Mutating a nanobody against a Niabella response regulatory domain-containing protein

Target, possibly one domain of the protein: MKKDVLIIEDDNDTGYLVAYVLKGAHYEVRRGASASDLEFELSAKLPDVILLDIMLPDGNGIDLCRKIKKSKLTSHIPVIIMSAHQSGNLEAARADGFINKTFRIMEVIASVKRVC

Starting nanobody, numbered sequentially along the chain: EVQLVESGGGLVQPGGSLRLSCAASGFTVSSYAMAWFRQAPGKEREGVSGIGAILGGIYYADSVKGRFTISSDNAKNTVYLQMNSLRPEDTAVYYCARIVGSRGGGGFGTAEAYWGKGTLVTVSS

A model of the two together, with the target as the first chain:
């Protein structure tokens, strides 16, 4: 049974690369590019893990992670924050992990495996 | 049975206003992500605005921000789209949707949904 990974990343090249790597590791993958996409994909089917960019065109990934962790419907879903530079306030958001997109993007499989 | 019935479309001059209504039956609108989409002749259907059920966010396409307002009245099980400062480019069939998923990501444009029949909005001098 394949785990379902939801990737929320507004940079298409980064999103494609992460999806490609995870599909090669035999994950089911869904992609969105915005906070609105996150909302709609969660409404469709709850994923087994969320990869969430901090910088989104219509929201902040730290705030969204906080909301995910406060909702009874979604609080159980692991959230891995993706960041291009600083990690932000990961403890306050209760994120389950992080990936530095600039230097460590290829560690995505290990990061997903650790929280699933 | 899930049903979505749009109303409120019509002919309006540029700069005018319309309010679209989406009366829902067979489910409670506050329990699901609800959205408005539109499709102009010869173009792909595009997302206009949405209300989330999980995170509670309200979303607008850049082309309508500041002019359109999405809202709901849970007692009437109805979602609204207030459209102000209308432009000829807003001419389209507007669809109400209950979102059930997407076929490959990409937000509004690829959503799987229960769709209404649509209501035509024409903005013309």
């Amino acid at each position: 049974m394949k785990k379902d990974v939801l990737i929320i990343e507004d940079d298409n090249d980064t999103g494609y690369l992460v999806a490609y790597v995870l599909k090669g590791a035999h994950y089911e993958v869904r992609r969105g590019a915005s906070a609105s996409d996150l909302e709609f994909e969660l409404s469709a089917k709850l994923p087994d893990v969320i990869l969430l960019d901090i910088m989104l065109p219509d929201g902040n990934g730290i705030d969204l992670c906080r909301k995910i962790k406060k909702s009874k419907l979604t609080s159980h879903i692991p959230v891995i924050i993706m960041s291009a530079h600083q990690s932000g306030n990961l403890e306050a958001a209760r994120a389950d992990g992080f990936i530095n997109k600039t230097f460590r993007i290829m560690e995505v499989i290990a990061s997903v495996k650790r929280v699933c | 049975e899930v049903q979505l019935v749009e109303s409120g479309g019509g002919l309006v001059q540029p700069g005018g206003s319309l309010r679209l209504s989406c009366a829902a039956s067979g489910f409670t609108v506050s329990s699901y992500a609800m959205a408005w989409f539109r499709q102009a002749p010869g173009k792909e259907r595009e997302g206009v605005s949405g209300i989330g059920a999980i995170l509670g966010g309200i979303y607008y396409a850049d082309s309508v921000k500041g002019r359109f307002t999405i809202s709901s009245d849970n007692a009437k099980n109805t979602v609204y789209l207030q459209m102000n400062s209308l432009r000829p480019e807003d001419t389209a069939v507007y669809y109400c949707a209950r979102i059930v998923g997407s076929r490959g990501g990409g937000g509004f444009g690829t959503a799987e949904a229960y769709w209404g029949k649509g209501t035509l909005v024409t903005v013309s001098s």

All structures and binding effects described here come from computation, not measurement.

1. The first variant is Ile54→Glu/Gly101→Ile. In CDR2, Ile54 rests against the target's Leu42 and hydrogen-bonds through its backbone to Glu39; in CDR3, Gly101 grazes the target's Ala44. The pair is predicted to destabilize the complex greatly, and no reliable binding arrangement emerges. A carboxylate beside Leu42 and Glu39 may be unwelcome, or position 101 may lack room.

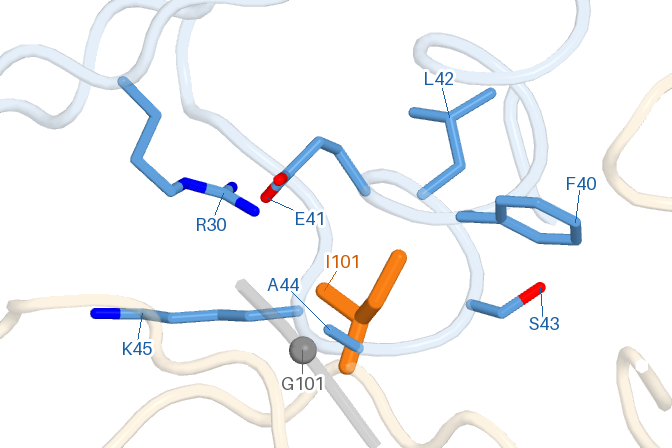
Gly101→Ile laid onto the starting pose near target residues Phe40 to Lys45, with the old side chain gray, the new one orange and the target's residues blue. Each close-up shows one of several predicted models, with close polar atoms joined by dashes; the text counts only contacts that most of the models share.

2. Gly52→Asn adds a side chain to a CDR2 residue that only brushes the target's Glu39. This variant is a far poorer predicted binder and cannot be placed with confidence. The loop probably needs glycine's small size or backbone freedom here.

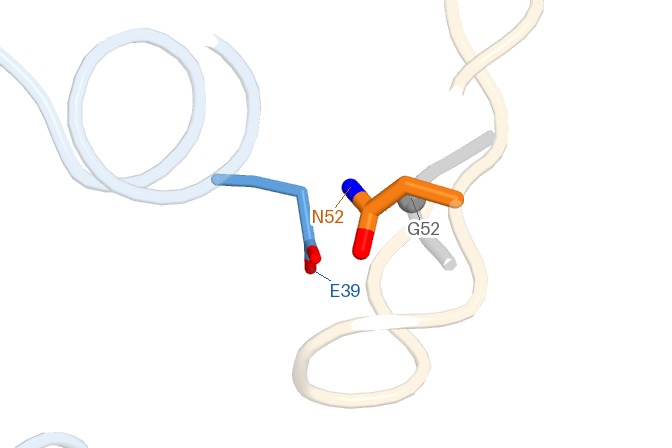
Gly52→Asn laid onto the starting pose, beside the target's Glu39.

3. Gly52→Lys/Leu55→Gly changes the same glycine along with Leu55, which contacts the target's Leu38, Glu39, Leu42, Lys67 and Ile68 and makes a backbone hydrogen bond to Glu39. The modelled interaction gets much weaker, with no dependable pose. Crowding at 52 and the loss of leucine's nonpolar contacts could each be responsible.

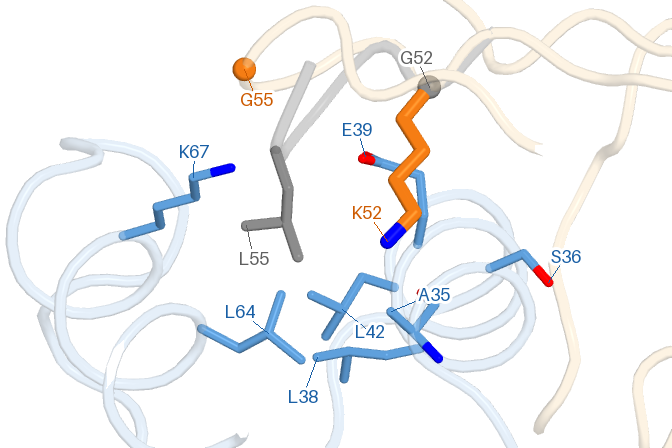
Gly52→Lys/Leu55→Gly laid onto the starting pose, near the target's Leu38, Glu39, Leu42 and Lys67.

4. In Ala53→Tyr/Ser102→Val, the CDR2 alanine has a backbone hydrogen bond to the target's Glu39, and the CDR3 serine hydrogen-bonds to the target's Glu41. Together the mutations are expected to help, and this becomes the working design. Val102 lies against Glu41, while Tyr53 lightly touches the target's Glu39, Ser43 and Leu73. Extra buried surface may explain the gain, though neither mutation is tested alone.

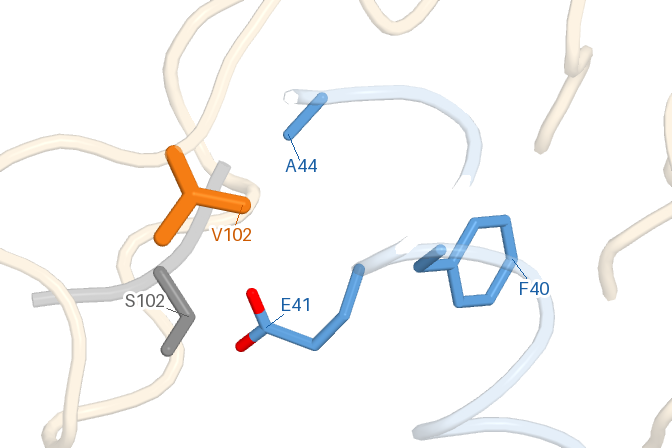
Ser102→Val with the target's Phe40, Glu41 and Ala44.

5. Val100→Leu/Thr110→Val alters CDR3 residues that have no lasting contact with the target. The variant is a better predicted binder, so both mutations are kept. Leu100 just reaches the target's Ala44, and Val110 still makes no consistent contact. The contacts do not explain the gain; an effect on loop shape is possible.

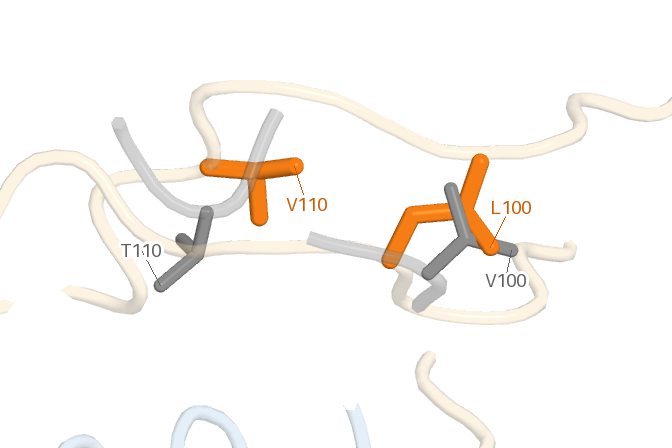
Val100→Leu/Thr110→Val, with the old binder laid onto the new pose and no target residue close enough to draw.

6. Ala111→Val enlarges another CDR3 residue that does not regularly meet the target. It is predicted to stabilize the complex and joins the working design. Val111 now sits against the target's Phe40, and covering more of that aromatic ring is the likely benefit. Elsewhere, the binder's Gly107 regains a backbone hydrogen bond to the target's Asp37, while Leu55 loses contact with the target's Lys67.

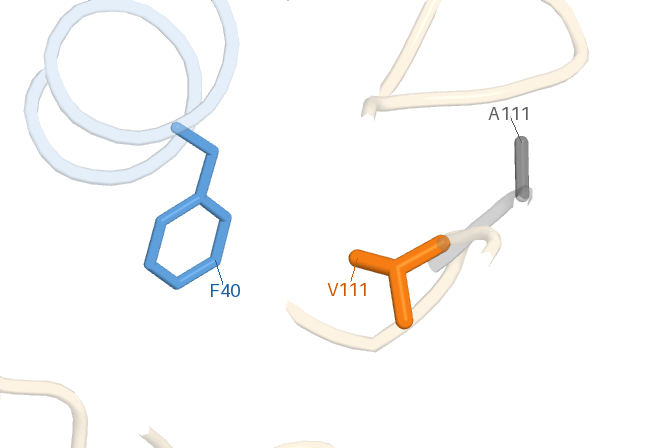
Ala111→Val beside the target's Phe40.

7. Next comes Tyr59→Thr/Gly105→Tyr. Tyr59 in CDR2 covers the target's Ala35, Ser36 and Glu39 and hydrogen-bonds to Glu39; Gly105 in CDR3 skims the target's Arg31, Gly32 and Ala33. The modelled interaction gets weaker. Thr59 retains only Ser36, whereas Tyr105 hydrogen-bonds to the target's backbone from Glu9 to Asn12 and contacts Asp10, Asn12, Arg31 and Ala33. These additions may fail to repay the loss of Tyr59, or may themselves strain CDR3.

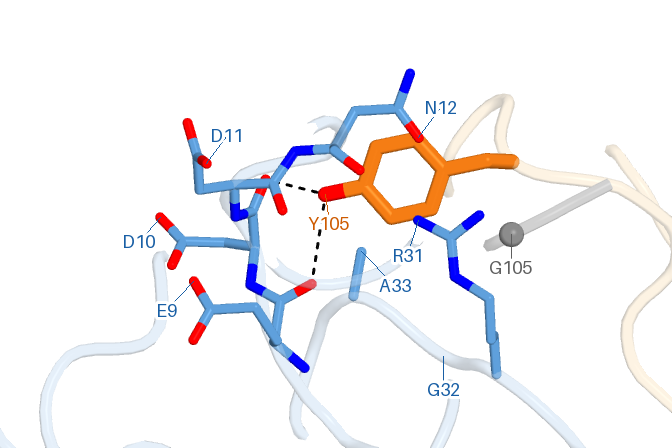
Gly105→Tyr among target residues Glu9 to Asn12 and Arg31 to Ala33.

8. Leu100→Trp places a large ring where leucine makes a glancing contact with the target's Ala44. This is expected to hurt badly. Trp100 touches Ala44 just as lightly, so the contacts offer no explanation. Perhaps the loop accommodates valine or leucine but not something this bulky.

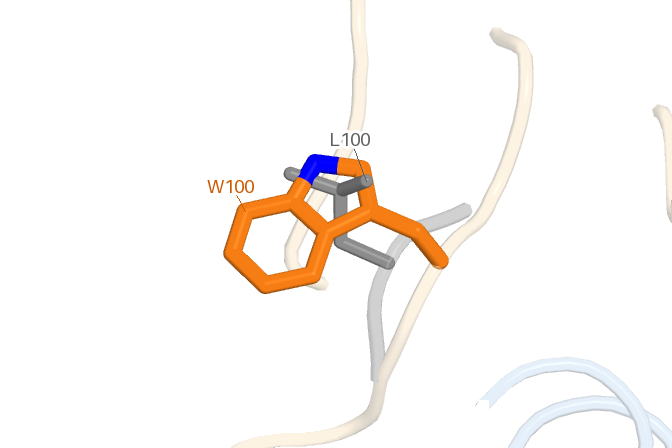
Leu100→Trp, with no target residue near enough to be drawn.

9. Phe108→Trp enlarges a CDR3 ring that lies against the target's Phe40. Predicted binding is essentially unchanged, and the working design keeps phenylalanine. Trp108 holds Phe40 and adds the target's Ser36, while Leu55 again touches the target's Lys67. Either ring seems able to supply the contact that matters.

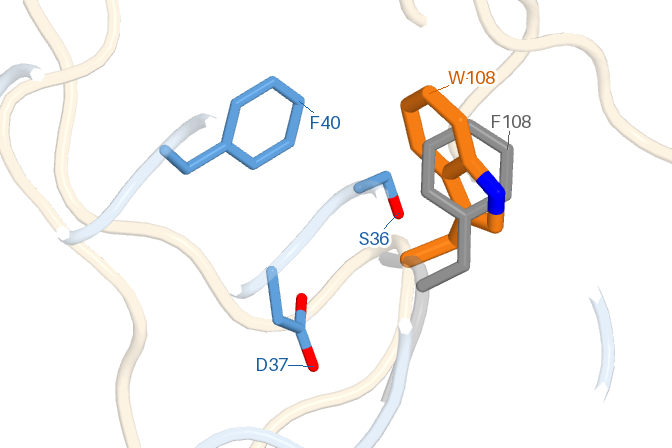
Phe108→Trp with the target's Ser36, Asp37 and Phe40.

10. Ile54→Phe replaces a side chain that now contacts the target's Leu42 and Ser43, with its backbone bonded to Glu39. The result is a poorer predicted binder. Phe54 keeps those interactions and extends to the target's Leu46, Leu73 and Thr74, but the binder's Tyr53 shifts from Ser43 to Leu73. Isoleucine's shape may suit the loop better, even though it touches less.

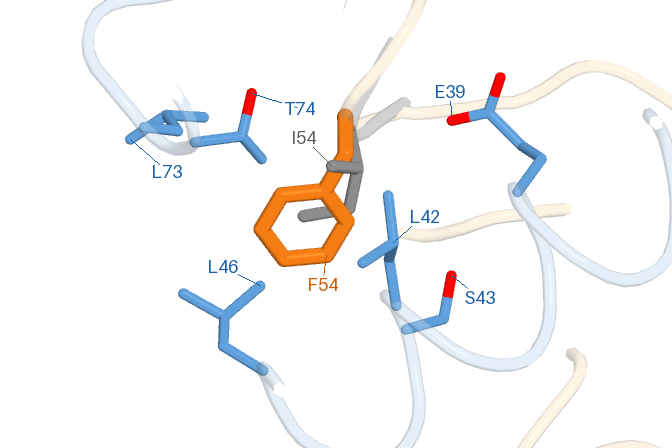
Ile54→Phe near the target's Glu39, Leu42, Ser43, Leu46, Leu73 and Thr74.

11. Val102→Asn puts an amide where valine nestles against the target's Asp37, Phe40 and Glu41, with a backbone hydrogen bond to Glu41. The mutation is predicted to destabilize the complex. Asn102 keeps Glu41 and hydrogen-bonds to Asp37, and Leu55 recovers the target's Lys67, but both residue 102 and Val111 lose Phe40. Nonpolar cover for that ring appears worth more than the new hydrogen bond.

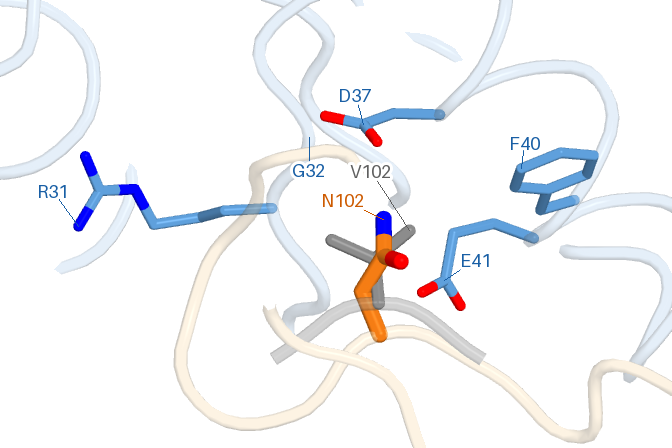
Val102→Asn with the target's Asp37, Phe40 and Glu41.

12. Leu55→Phe changes the residue lodged among the target's Leu38, Glu39, Leu42 and Ile68. The modelled interaction weakens. Phe55 keeps these contacts and the backbone bond to Glu39 and adds the target's Lys67, yet the binder's Val111 comes away from Phe40. The larger ring may seat the nanobody a little differently, at a cost to CDR3.

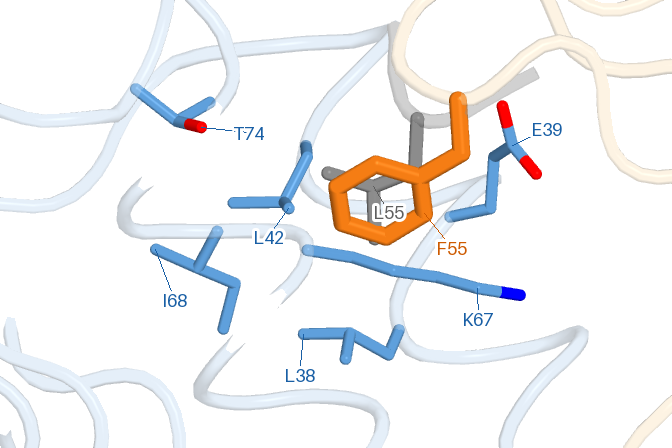
Leu55→Phe among the target's Leu38, Glu39, Leu42, Lys67 and Ile68.

13. Gly57→Ser adds a small side chain to a CDR2 residue whose backbone hydrogen-bonds to the target's Glu39. It is expected to hurt. The backbone bond survives, but the binder's Tyr59 loses its own hydrogen bond to Glu39, suggesting that even serine disturbs the fit around this glutamate.

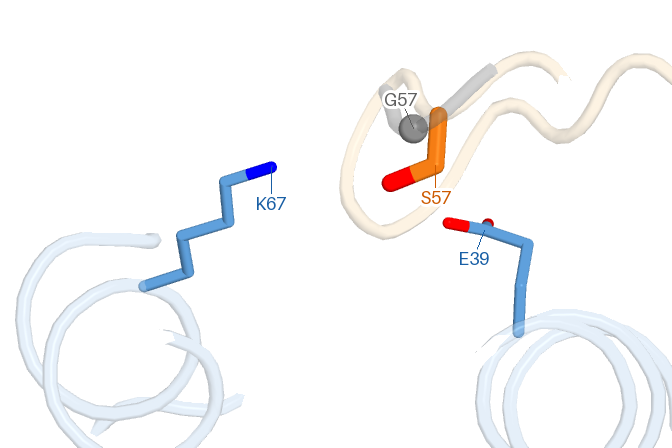
Gly57→Ser near the target's Glu39 and Lys67.

14. Ile54→Arg/Gly56→Tyr changes residues that both offer backbone hydrogen bonds to the target's Glu39, with Ile54 also touching Leu42 and Ser43. This variant is a much poorer predicted binder, and its position on the target is uncertain. Arginine may suit the Leu42 surface badly, or tyrosine may distort the turn; the effects cannot be separated.

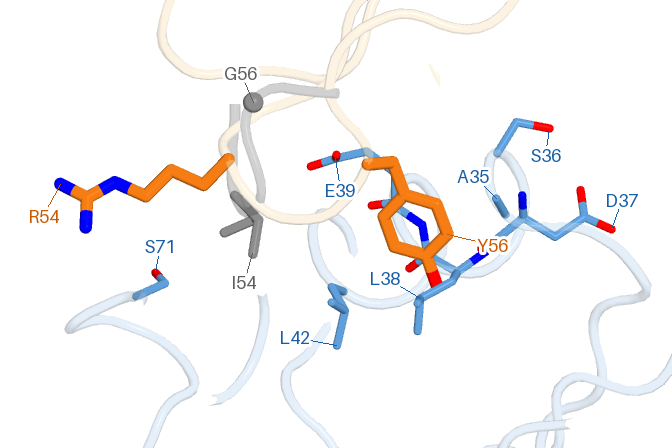
Ile54→Arg/Gly56→Tyr laid onto the working design's pose, near target residues Ala35 to Glu39, Leu42 and Ser71.

15. Leu55→Thr/Gly107→Tyr replaces the leucine that contacts the target's Leu38, Glu39, Leu42 and Ile68, and the glycine whose backbone bonds to the target's Asp37. The pair is predicted to destabilize the complex severely. The pose shifts: Thr55 hydrogen-bonds to the target's Glu39 and Lys67 and touches Leu64, while Tyr107 keeps the Asp37 bond and reaches the target's Asp58. The binder's Tyr53 and Ile54 leave Ser43, and Tyr59 loses its bond to Glu39. Giving up leucine's nonpolar contacts is a plausible cause, though Tyr107 may contribute.

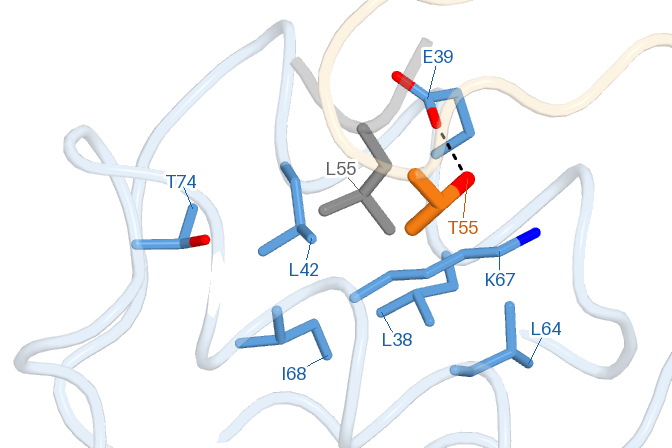
Leu55→Thr with the target's Leu38, Glu39, Leu42, Leu64, Lys67 and Ile68.

16. Tyr53→Asp replaces a residue that by now leans on the target's Ser43 and has a backbone hydrogen bond to Glu39. The modelled interaction gets stronger, and the mutation is kept. Asp53 hydrogen-bonds to Ser43, and Ala33 in the binder's CDR1 gains a backbone hydrogen bond to the same serine. These bonds apparently outweigh the repulsion expected from placing aspartate close to Glu39.

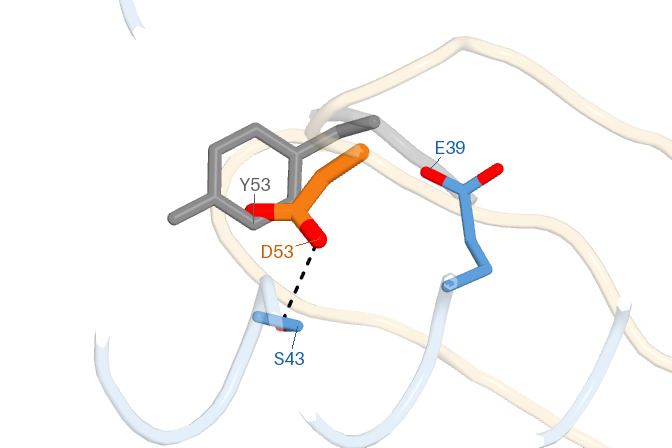
Tyr53→Asp beside the target's Glu39 and Ser43.

This last working design is the best overall. It carries Ala53→Asp/Val100→Leu/Ser102→Val/Thr110→Val/Ala111→Val and is a far better predicted binder than the starting nanobody, with a confidently modelled interface.

Final sequence: EVQLVESGGGLVQPGGSLRLSCAASGFTVSSYAMAWFRQAPGKEREGVSGIGDILGGIYYADSVKGRFTISSDNAKNTVYLQMNSLRPEDTAVYYCARILGVRGGGGFGVVEAYWGKGTLVTVSS

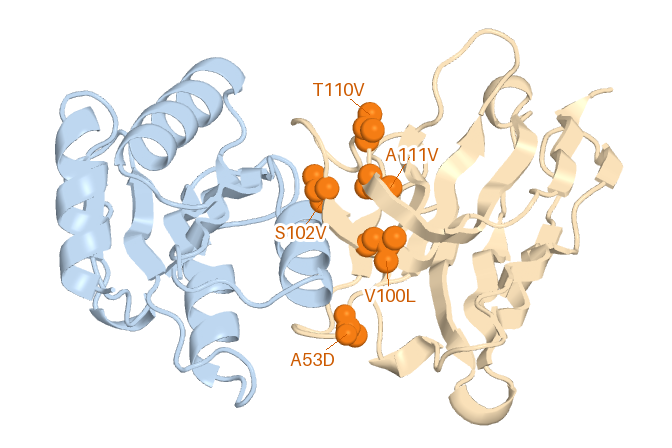
The whole final complex, with the target pale blue, the binder pale orange and side chains that differ from the start as orange spheres.

The predictions favor a binder that grips the target's helix from Ala35 to Ala44, above all Glu39 and Phe40. Glu39 takes hydrogen bonds from the backbone of binder residues 54 to 57 and from Tyr59. Glycine is preferred at binder positions 52 and 57, and is the cautious choice at 56. Medium-sized aliphatic side chains, Ile54 and Leu55, suit the nonpolar patch around the target's Leu42 and Ile68, while a short hydrogen-bonding residue such as Asp53 suits the target's Ser43.

The target's Phe40 favors nonpolar cover, supplied by the binder's Ala33, Ile99, Val102, Val111 and an aromatic residue at 108, either phenylalanine or tryptophan. The predictions argue against phenylalanine at 54 or 55, tryptophan at 100 and asparagine at 102. Charge at 54 and a small residue at 55 or 59 also look risky, although these appear only in paired mutations. Added contacts tend to pay off in the models only when the existing fit around the target's Glu39 and Phe40 is largely preserved.